The starting design is an antibody Fv, with a heavy chain (HC) and a light chain (LC), set against a helix-turn-helix transcriptional regulator from Actinomycetota.

Target sequence: MNTRVVYEVRRGGDMGAAVAAARRDRGLTQAELAEQLGIDRGYLAAIETGRTNRLIEHLLRALRRLGADVTVTWPAAPSAGASRVDR

Starting design: VH: QVQLQESGPGLVKPSETLSLTCAVSGYPISDDYEYGWIRQPPGKGLEWIGSINIKGNTWYNPSLKSRVTISVDTSKNQFSLKLSSVTAADTAVYYCAGLDLDIDGFENWGQGTLVTVSS VL: QSVLTQPPSVSAAPGQKVTISCSGSSSNIGIFDVSWYQQLPGTAPKLLIYDNNQRPSGIPDRFSGSKSGTSATLGITGLQTGDEADYYCGTWDLSDNSVFGGGTKLEIK

Predicted starting complex, target first:
């Protein structure tokens, strides 16, 4: 695992999209991740579909105005398909 | 060049549901905006009712939350407001507006529509 | 019963200068940026200032904004009769509400 996924964040909802992408790379369902986090699956689903708040949007806008880029990174899934098949 | 236009009945009976639609033109509904409803009783100030994003996530004024439903229809490029159980206190000019997320301000407004609640 | 407090009215002569205050709290203006809206008689509000002191395209530089602590101020110089309007401040709070001031009527005498 020497390759990293880089996910650009422009809006607060992109944080949740990054969670969804990283979760899928690990072969987890929403129910499995929600159980690991100790949260409701429906709440995780709302996060992943782009639920955000004013504070997150305010911080992201401030960083953009300062010329900062915001990214979420994680190790890419292995090229071997075992982690995605029959789990 | 986003343009917004409210439509719906101008007269609603007490206890019924106020229903308005905002048509968006000049630009598709997109994640650059949240889409909001703001009202203004005659001679009074502005009151935010709620907002919706393209994904269907909603934010409602807590004083109205139990009576408000905002929805979006991207295939028609429209969003809508339903306010249930209306009283005379709900008489106001109703505006739809586009909240630009890059400036965090209501940059685009409809012309407004007066809704009168009359018994 | 506005969350943000504005004077009900101000007045000045053409060519003069006015300021309009907007007072909030640590949970709104103290954290979030302030916008200002101009509402000419019989029309929808129009965004006048965003990010405390920035002007949208088409707004002349005689309109200015500032923020200090939990208060914001709109300044208008070179007053013209067409500036006669209601002016609203707006911001957000920590509960994801949009909040507005009660409005200030500007009279040009």
């Amino acid at each position: 695992m020497n390759t990293r996924v880089v996910y650009e964040v422009r809006r607060g909802g992109d944080m949740g999209a990054a969670v969804a992408a990283a979760r899928r790379d690990r072969g987890l369902t929403q129910a499995e991740l929600a159980e690991q986090l100790g949260i409701d699956r429906g709440y995780l689903a709302a996060i992943e579909t782009g639920r955000t708040n004013r504070l997150i949007e305010h911080l992201l806008r401030a960083l953009r105005r300062l010329g900062a880029d915001v990214t979420v990174t994680w190790p890419a899934a292995p090229s071997a398909g075992a982690s995605r098949v029959d789990r | 060049q986003v343009q917004l236009q409210e439509s719906g009945p101008g007269l609603v009976k007490p206890s019924e549901t106020l229903s308005l639609t905002c048509a968006v033109s000049g630009y598709p509904i997109s994640d650059d905006y949240e889409y909001g409803w703001i009202r203004q009783p005659p001679g009074k100030g502005l009151e935010w009712i709620g907002s919706i994003n393209i994904k269907g996530n909603t934010w409602y004024n807590p004083s109205l939350k139990s009576r408000v439903t905002i929805s979006v229809d991207t295939s028609k490029n429209q969003f809508s407001l339903k306010l249930s159980s209306v009283t005379a206190a709900d008489t106001a000019v109703y505006y739809c507006a586009g909240l630009d997320l890059d400036i965090d301000g209501f940059e685009n407004w409809g012309q407004g529509t007066l809704v009168t609640v009359s018994s | 019963q506005s969350v943000l407090t504005q004077p009900p009215s101000v007045s000045a002569a053409p060519g003069q200068k006015v300021t309009i205050s907007c007072s909030g709290s640590s949970s709104n203006i103290g954290i979030f940026d302030v916008s200002w809206y101009q509402q000419l008689p019989g029309t929808a509000p129009k965004l006048l200032i965003y990010d405390n002191n920035q002007r949208p395209s088409g707004i002349p530089d005689r309109f200015s904004g500032s923020k200090s602590g939990t208060s914001a101020t709109l300044g208008i110089t070179g007053l013209q009769t067409g500036d006669e309007a209601d002016y609203y401040c707006g911001t957000w709070d920590l509960s994801d509400n949009s909040v507005f001031g009660g409005g200030t009527k500007l009279e040009i005498k």

All structures and effects on binding described here come from prediction, and none from laboratory measurement. Residues are numbered sequentially along each chain, without an antibody numbering scheme, and those lacking an HC or LC prefix belong to the target.

The Fv sits on an arginine-rich surface. HC Asp31 and HC Asp32 in CDR-H1 form salt bridges with the loop carrying Arg10 and Arg11, while HC Glu34 pairs with Arg54. CDR-H2 lies against a second loop at Arg51 and Thr52. Acidic residues in CDR-H3, CDR-L1 and CDR-L2 meet the helical Arg61, Arg64 and Arg65, and LC Phe32, LC Trp92 and LC Asp96 gather around Arg54. Each step modifies the template, meaning the best design so far.

## Step 1: HC D31W, HC L101G, LC F32Y

Predicted binding by the variant carrying HC D31W, HC L101G and LC F32Y trails that of the template. In the template, HC Asp31 pairs with Arg10, HC Leu101 in CDR-H3 rests on Arg11, and LC Phe32 in CDR-L1 packs against Arg54, Leu55 and His58. The variant has no reliable pose, so its contacts cannot be read. Losing a charge, removing a side chain and adding a hydroxyl to a packed ring could each contribute.

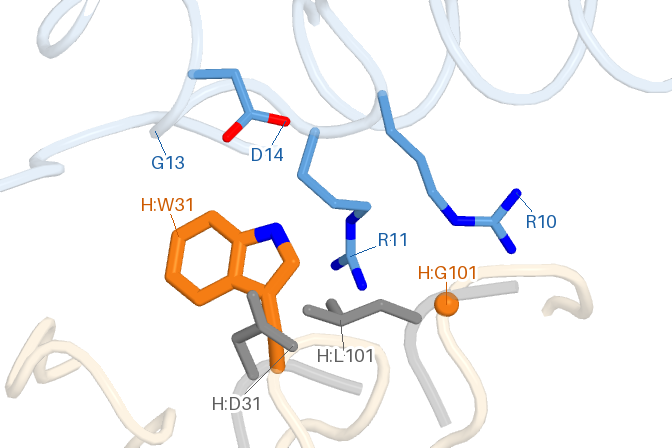
HC D31W and HC L101G near Arg10, Arg11, Gly13 and Asp14, with old side chains in gray, new ones in orange and target residues in blue. Only one of the repeated predictions is pictured each time, with dashes for its possible hydrogen bonds; some don't hold up in repeat predictions, and the text doesn't count them.

## Step 2: HC N53D

With HC N53D, the binder is predicted to bind about as strongly as the template. Neither asparagine nor aspartate at this CDR-H2 position holds a steady contact. Elsewhere, HC Lys55 settles against Thr49, while HC Asp31 and HC Asp32 release Arg10 and HC Leu101 leaves Arg11. The added charge finds no partner, and the template stays unchanged.

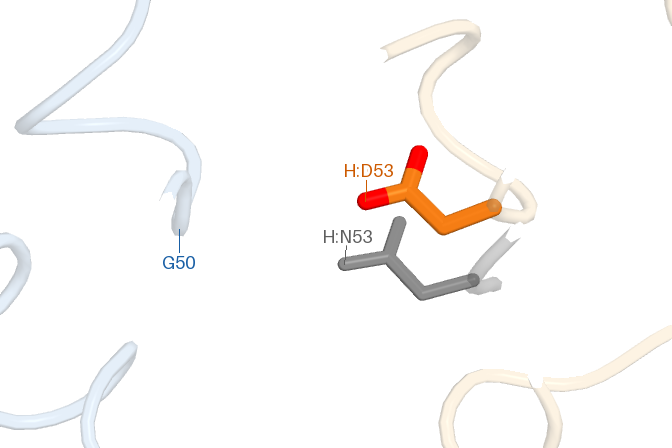
HC N53D shown with Gly50.

## Step 3: LC W92T

When LC W92T is applied, predicted binding goes up. The tryptophan in CDR-L3 packs against Arg54, whereas the threonine hydrogen-bonds to it, and LC Ser98 gains a hydrogen bond to the same arginine. A small hydroxyl side chain appears to suit Arg54 better than a bulky ring, perhaps by leaving room for another polar partner. The substitution joins the template.

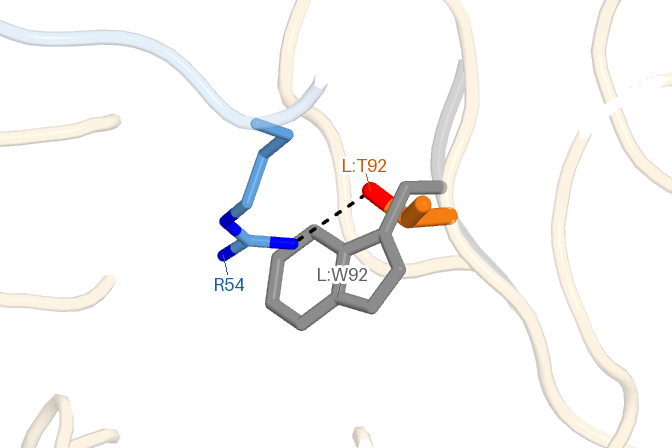
LC W92T beside Arg54.

## Step 4: HC D102N, LC F32N, LC D96A

Binding by the variant with HC D102N, LC F32N and LC D96A is predicted to fall far behind that of the template. HC Asp102 in CDR-H3 had bridged Arg11 and Arg64, with a backbone hydrogen bond to Arg65. LC Phe32 had covered Arg54, Leu55 and His58, and LC Asp96 had packed on Asn53 and Arg54 while bonding to the latter's backbone. No dependable pose emerges. Stripping charge and packing from several sites at once is a likely cause, though their shares cannot be separated.

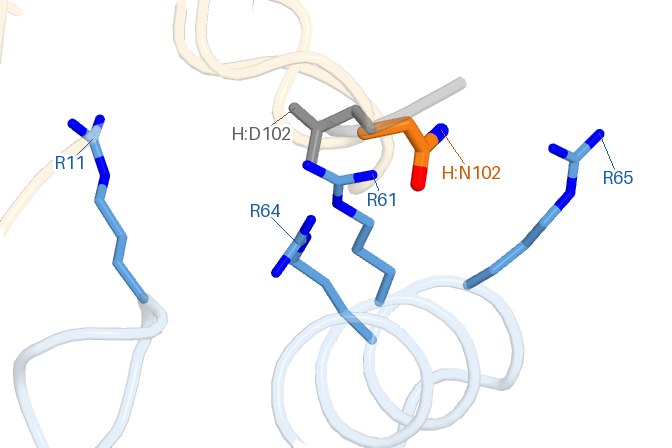
HC D102N among Arg11, Arg61, Arg64 and Arg65.

## Step 5: HC D31T, HC L101A

With HC D31T and HC L101A, the binder is expected to bind more weakly than the template. HC Asp31 packs on Arg11, bonds to it through the backbone and pairs with Arg10, but threonine keeps no steady contact. HC Ala101 packs on Arg11, which the leucine only grazes in this template. HC Trp59 gains contact with Arg54, while LC Thr92 and LC Ser98 lose their hydrogen bonds to it. The lost polar contacts may outweigh the new packing.

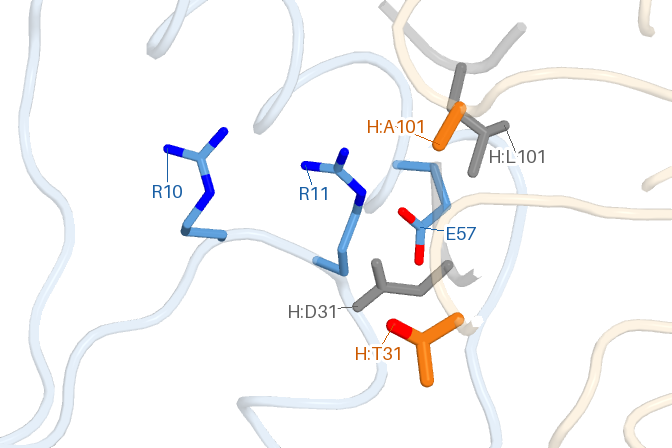
HC L101A and HC D31T with Arg10, Arg11 and Glu57.

## Step 6: HC N53D, HC N57F

Applying HC N53D and HC N57F raises predicted binding. HC position 53 only brushes Thr52, before and after. HC Asn57 in CDR-H2 had bonded to the Gly50 backbone and packed on Arg51. Phenylalanine gives up that bond but spreads across Ala46, Thr49, Gly50 and Arg51, where a helix runs into a loop. Since HC N53D alone made little difference on the earlier template, the broader packing of the ring is the likelier source of the gain. Both substitutions are carried forward.

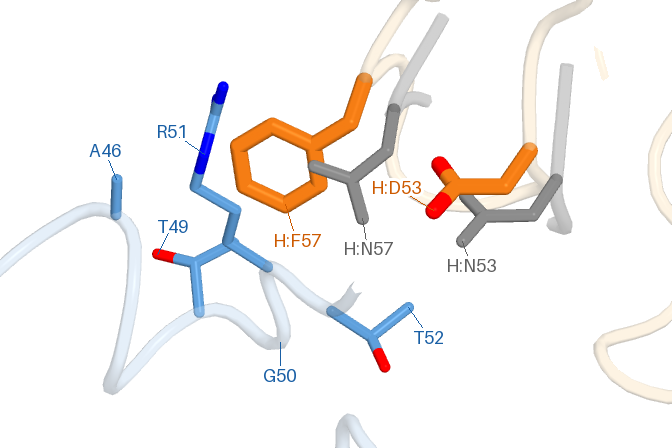
HC N57F and HC N53D against Ala46, Thr49, Gly50, Arg51 and Thr52.

## Step 7: HC W59L, HC L101I

The variant with HC W59L and HC L101I trails the template by a wide margin in predicted binding. Both replaced residues touch the target only lightly. HC Leu59 in CDR-H2 now packs on Arg54, and HC Ile101 packs on Arg11 and makes a backbone hydrogen bond to Arg64. However, HC Asp32 and HC Asp102 lose their salt bridges to Arg11, and HC Phe57 leaves Ala46. The local gains seem to come at the cost of more valuable contacts nearby.

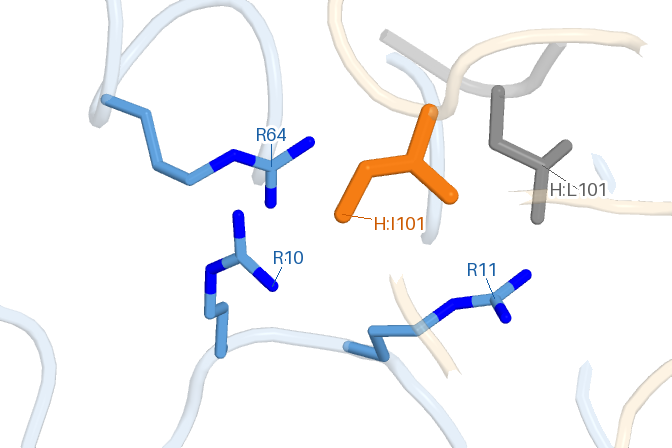
HC L101I near Arg10, Arg11 and Arg64.

## Step 8: HC D102N, LC S98G

A binder carrying HC D102N and LC S98G is predicted to bind more weakly than the template. Asparagine has roughly the shape of aspartate without its charge, and HC Asn102 merely skims Arg61, Arg64 and Arg65, with the bridges to Arg11 and Arg64 gone. LC Gly98 lacks the hydroxyl that bonded to Arg54, and LC Thr92 loses its bond as well. Either site could account for the decline.

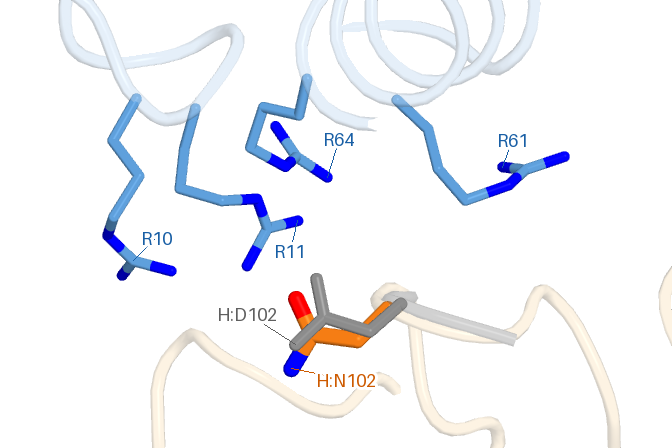
HC D102N with Arg10, Arg11, Arg61 and Arg64.

## Step 9: HC K55N, HC W59Y

If HC K55N and HC W59Y are applied, predicted binding stays about flat. Both CDR-H2 positions go from glancing contact to hydrogen bonds with the target's backbone, HC Asn55 at Thr49 and HC Tyr59 at Thr52. HC Leu101 adds a backbone bond to Arg61, and LC Thr92 stops packing on Arg54. The new bonds may do little more than replace bonds to water. Neither substitution is kept.

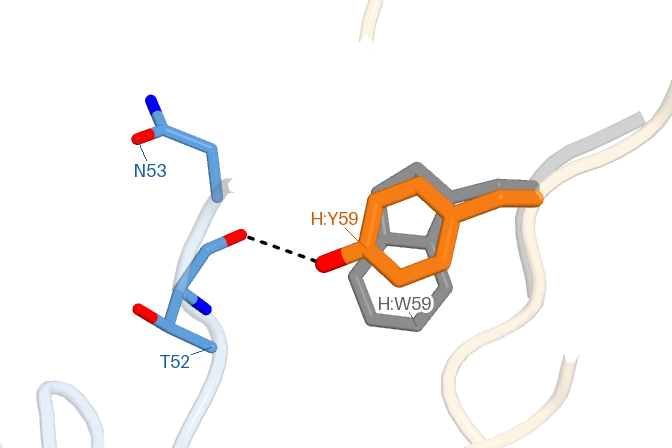
HC W59Y beside Thr52 and Asn53.

## Step 10: HC D32E, LC I31Q

Modelled binding with HC D32E and LC I31Q falls short of the template's. HC Asp32 forms salt bridges with Arg10 and Arg11, but the longer glutamate hardly reaches either despite having the same charge. LC position 31 in CDR-L1 stays in marginal contact with His58. The contacts point toward HC position 32, suggesting that placement of the carboxylate matters along with its charge.

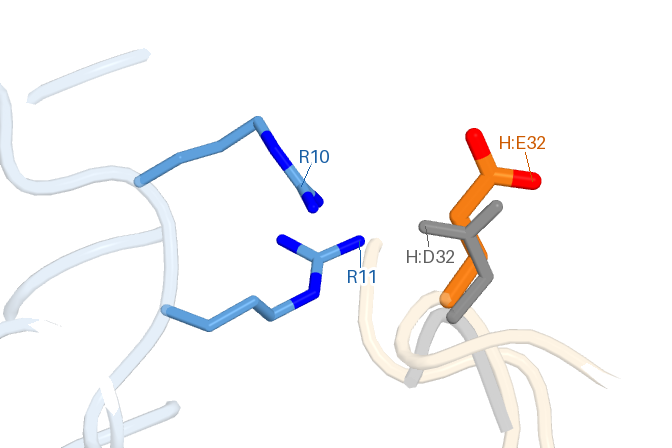
HC D32E facing Arg10 and Arg11.

## Step 11: HC D32W, HC F57W, LC S98R

With HC D32W, HC F57W and LC S98R, the binder is expected to bind far more weakly than the template. HC Trp32 makes no steady contact, and HC Asp31 and HC Asp102 also lose their bonds to the Arg10 and Arg11 loop. HC Trp57 keeps only Arg51 from the patch that phenylalanine covers. LC Arg98 packs on Arg54, putting a like charge where serine offered a hydrogen bond. New contacts from LC Asp33 to His58 and LC Asp96 to Arg54 do not appear to compensate, and all three substitutions are plausible liabilities.

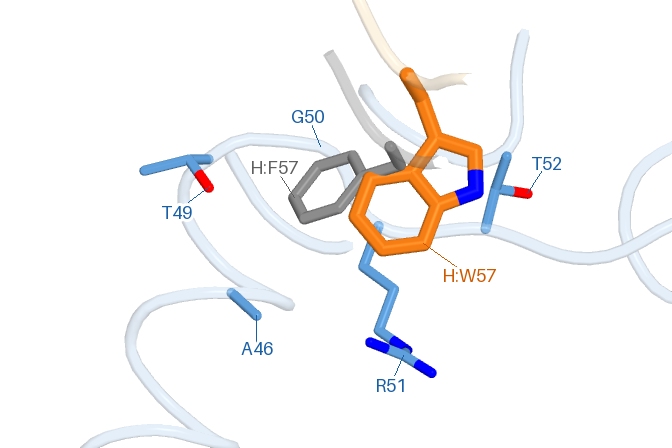
HC F57W with Ala46, Thr49, Gly50, Arg51 and Thr52.

## Step 12: HC F57I

Applying HC F57I sends predicted binding sharply down. Isoleucine retains Gly50 and Arg51 but misses Ala46 and Thr49. Farther away, HC Leu101 gains packing on Arg11 and LC Thr92 loses its hydrogen bond to Arg54. As a lone substitution, this indicates that hydrophobicity is not enough at HC position 57. The reach and flat face of phenylalanine probably matter.

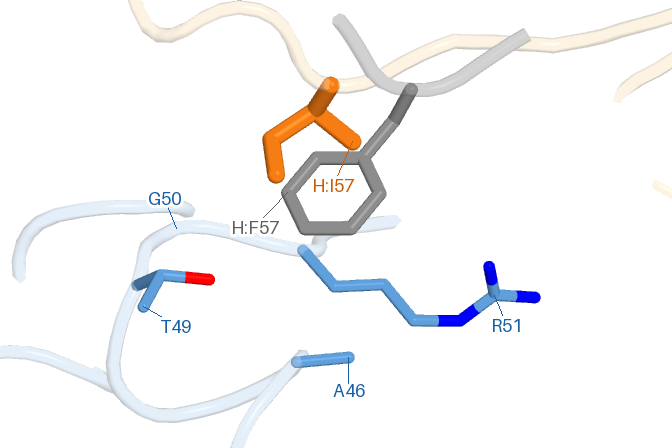
HC F57I against Ala46, Thr49, Gly50 and Arg51.

## Step 13: HC I29L, HC W59E

Predicted binding by the variant with HC I29L and HC W59E surpasses that of the template. HC position 29 in CDR-H1 has no steady target contact in either form. HC position 59 swaps a faint contact with Thr52 for a faint one with Arg51, while HC Leu101 gains packing on Glu57 and a backbone bond to Arg61. Another acid may suit this basic surface, but the contacts do not clearly explain the gain. Both substitutions enter the template.

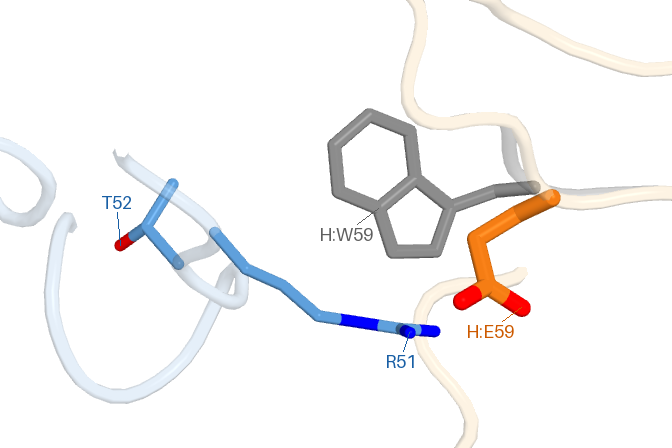
HC W59E near Arg51 and Thr52.

## Step 14: HC F57N, HC D104G

A binder with HC F57N and HC D104G is predicted to bind much more weakly than the template. Restoring asparagine reduces the broad CDR-H2 packing to a light touch on Gly50 and Arg51. HC position 104 in CDR-H3 only grazes Arg61 either way, though glycine removes a negative charge. HC Glu34, HC Leu99 and LC Phe32 all stop packing on Arg54, while LC Asp51 gains packing on Arg65. Loss of the ring is a likely contributor, but HC D104G may share the cost.

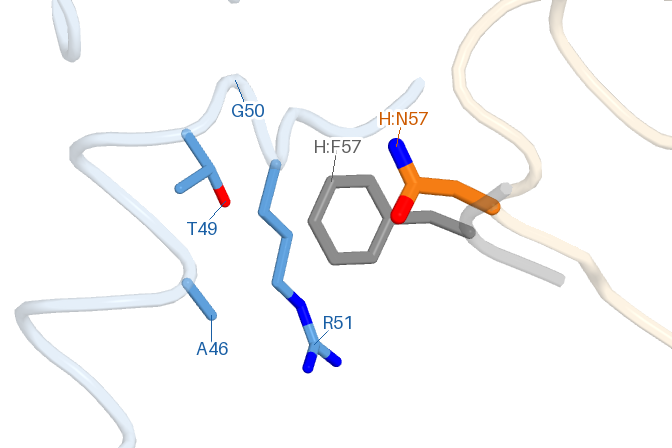
HC F57N with Ala46, Thr49, Gly50 and Arg51.

## Step 15: HC F57V, HC D104S

When HC F57V and HC D104S are applied, predicted binding drops steeply. The short valine makes no steady contact with the patch under HC Phe57, and HC Ser104 stays at the fringe of Arg61. LC Asp51 picks up a salt bridge to Arg61, but HC Glu34 and HC Leu99 lose packing on Arg54, and HC Leu101 leaves Glu57. This fits the isoleucine result, although the lost acid again prevents a clean attribution.

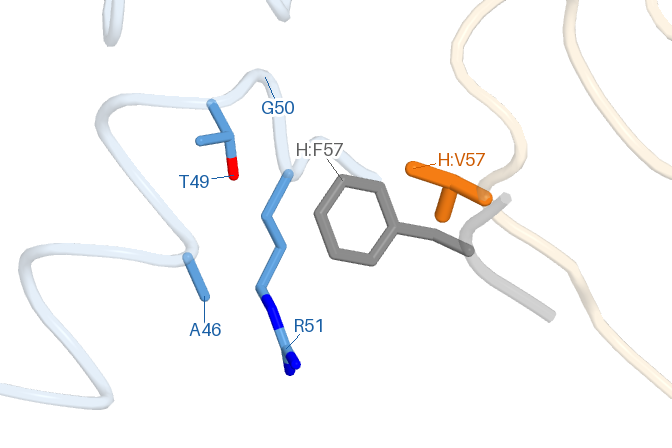
HC F57V shown with Ala46, Thr49, Gly50 and Arg51.

## Step 16: HC S30T, HC E34I, HC I54V

The variant with HC S30T, HC E34I and HC I54V exceeds the template in predicted binding. HC positions 30 and 54 have no steady target contact before or after. HC Ile34 gives up the glutamate's salt bridge to Arg54 but packs on both Arg54 and Thr52. HC Asp53 now packs on Thr52 too, hydrogen-bonding to its side chain and backbone. HC Phe57 loses Gly50, HC Asp102 its backbone bond to Arg65, and LC Asp33 its bridge to Arg61. A closer fit around Thr52 may outweigh these losses, though no single substitution can take the credit. All three are kept.

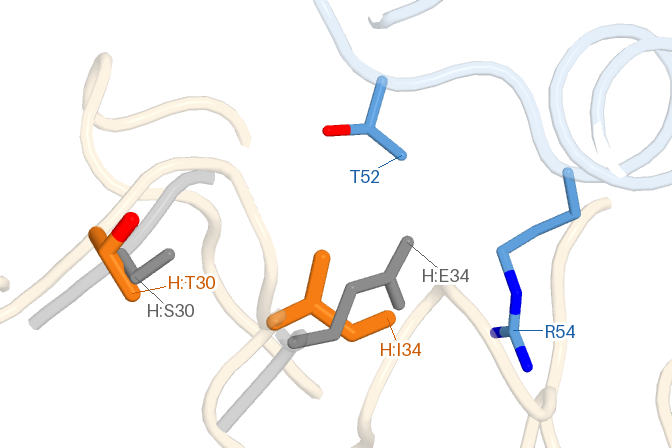
HC E34I and HC S30T with Thr52 and Arg54.

## The resulting design

The best design is that of step 16: VH: QVQLQESGPGLVKPSETLSLTCAVSGYPLTDDYIYGWIRQPPGKGLEWIGSIDVKGFTEYNPSLKSRVTISVDTSKNQFSLKLSSVTAADTAVYYCAGLDLDIDGFENWGQGTLVTVSS VL: QSVLTQPPSVSAAPGQKVTISCSGSSSNIGIFDVSWYQQLPGTAPKLLIYDNNQRPSGIPDRFSGSKSGTSATLGITGLQTGDEADYYCGTTDLSDNSVFGGGTKLEIK

It carries HC I29L, S30T, E34I, N53D, I54V, N57F and W59E, together with LC W92T. Its predicted binding is far better than that of the starting design, and its interface is modelled with confidence. In this structure, HC Glu59 forms a salt bridge with Arg51, and HC Asp104 bridges Arg54 and Arg61.

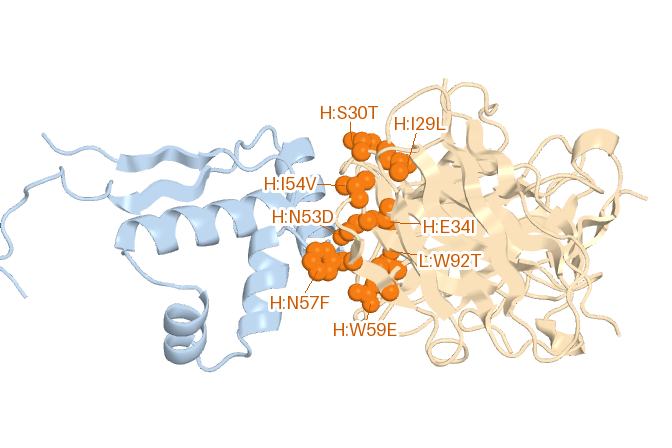
The final complex, with the target in pale blue, the binder in pale orange and side chains that differ from the start as orange spheres.

## What this target wants

The predictions favor well-placed acids against the target's arginines: HC Asp31 and HC Asp32 at Arg10 and Arg11, HC Asp102 between Arg11 and Arg64, HC Asp104 at Arg54 and Arg61, HC Glu59 at Arg51, and LC Asp51 at Arg65. They favor phenylalanine at HC position 57, lying across Ala46, Thr49 and Arg51.

Around Arg54, the favored arrangement mixes small hydroxyl side chains, LC Thr92 and LC Ser98, with LC Asp96 and packing from LC Phe32, HC Ile34 and HC Leu99. HC Ile34 and HC Asp53 also hold Thr52, and HC Leu101 spans Arg11, Thr52 and Glu57.

The predictions disfavor replacing HC Phe57 with an aliphatic residue, asparagine or tryptophan. Variants that neutralize HC Asp31, HC Asp102 or HC Asp104, lengthen or enlarge HC Asp32, replace HC Leu101, or put a positive charge beside Arg54 also fare worse. Apart from HC F57I, these warnings rest on combined substitutions, so they are less certain for any one position.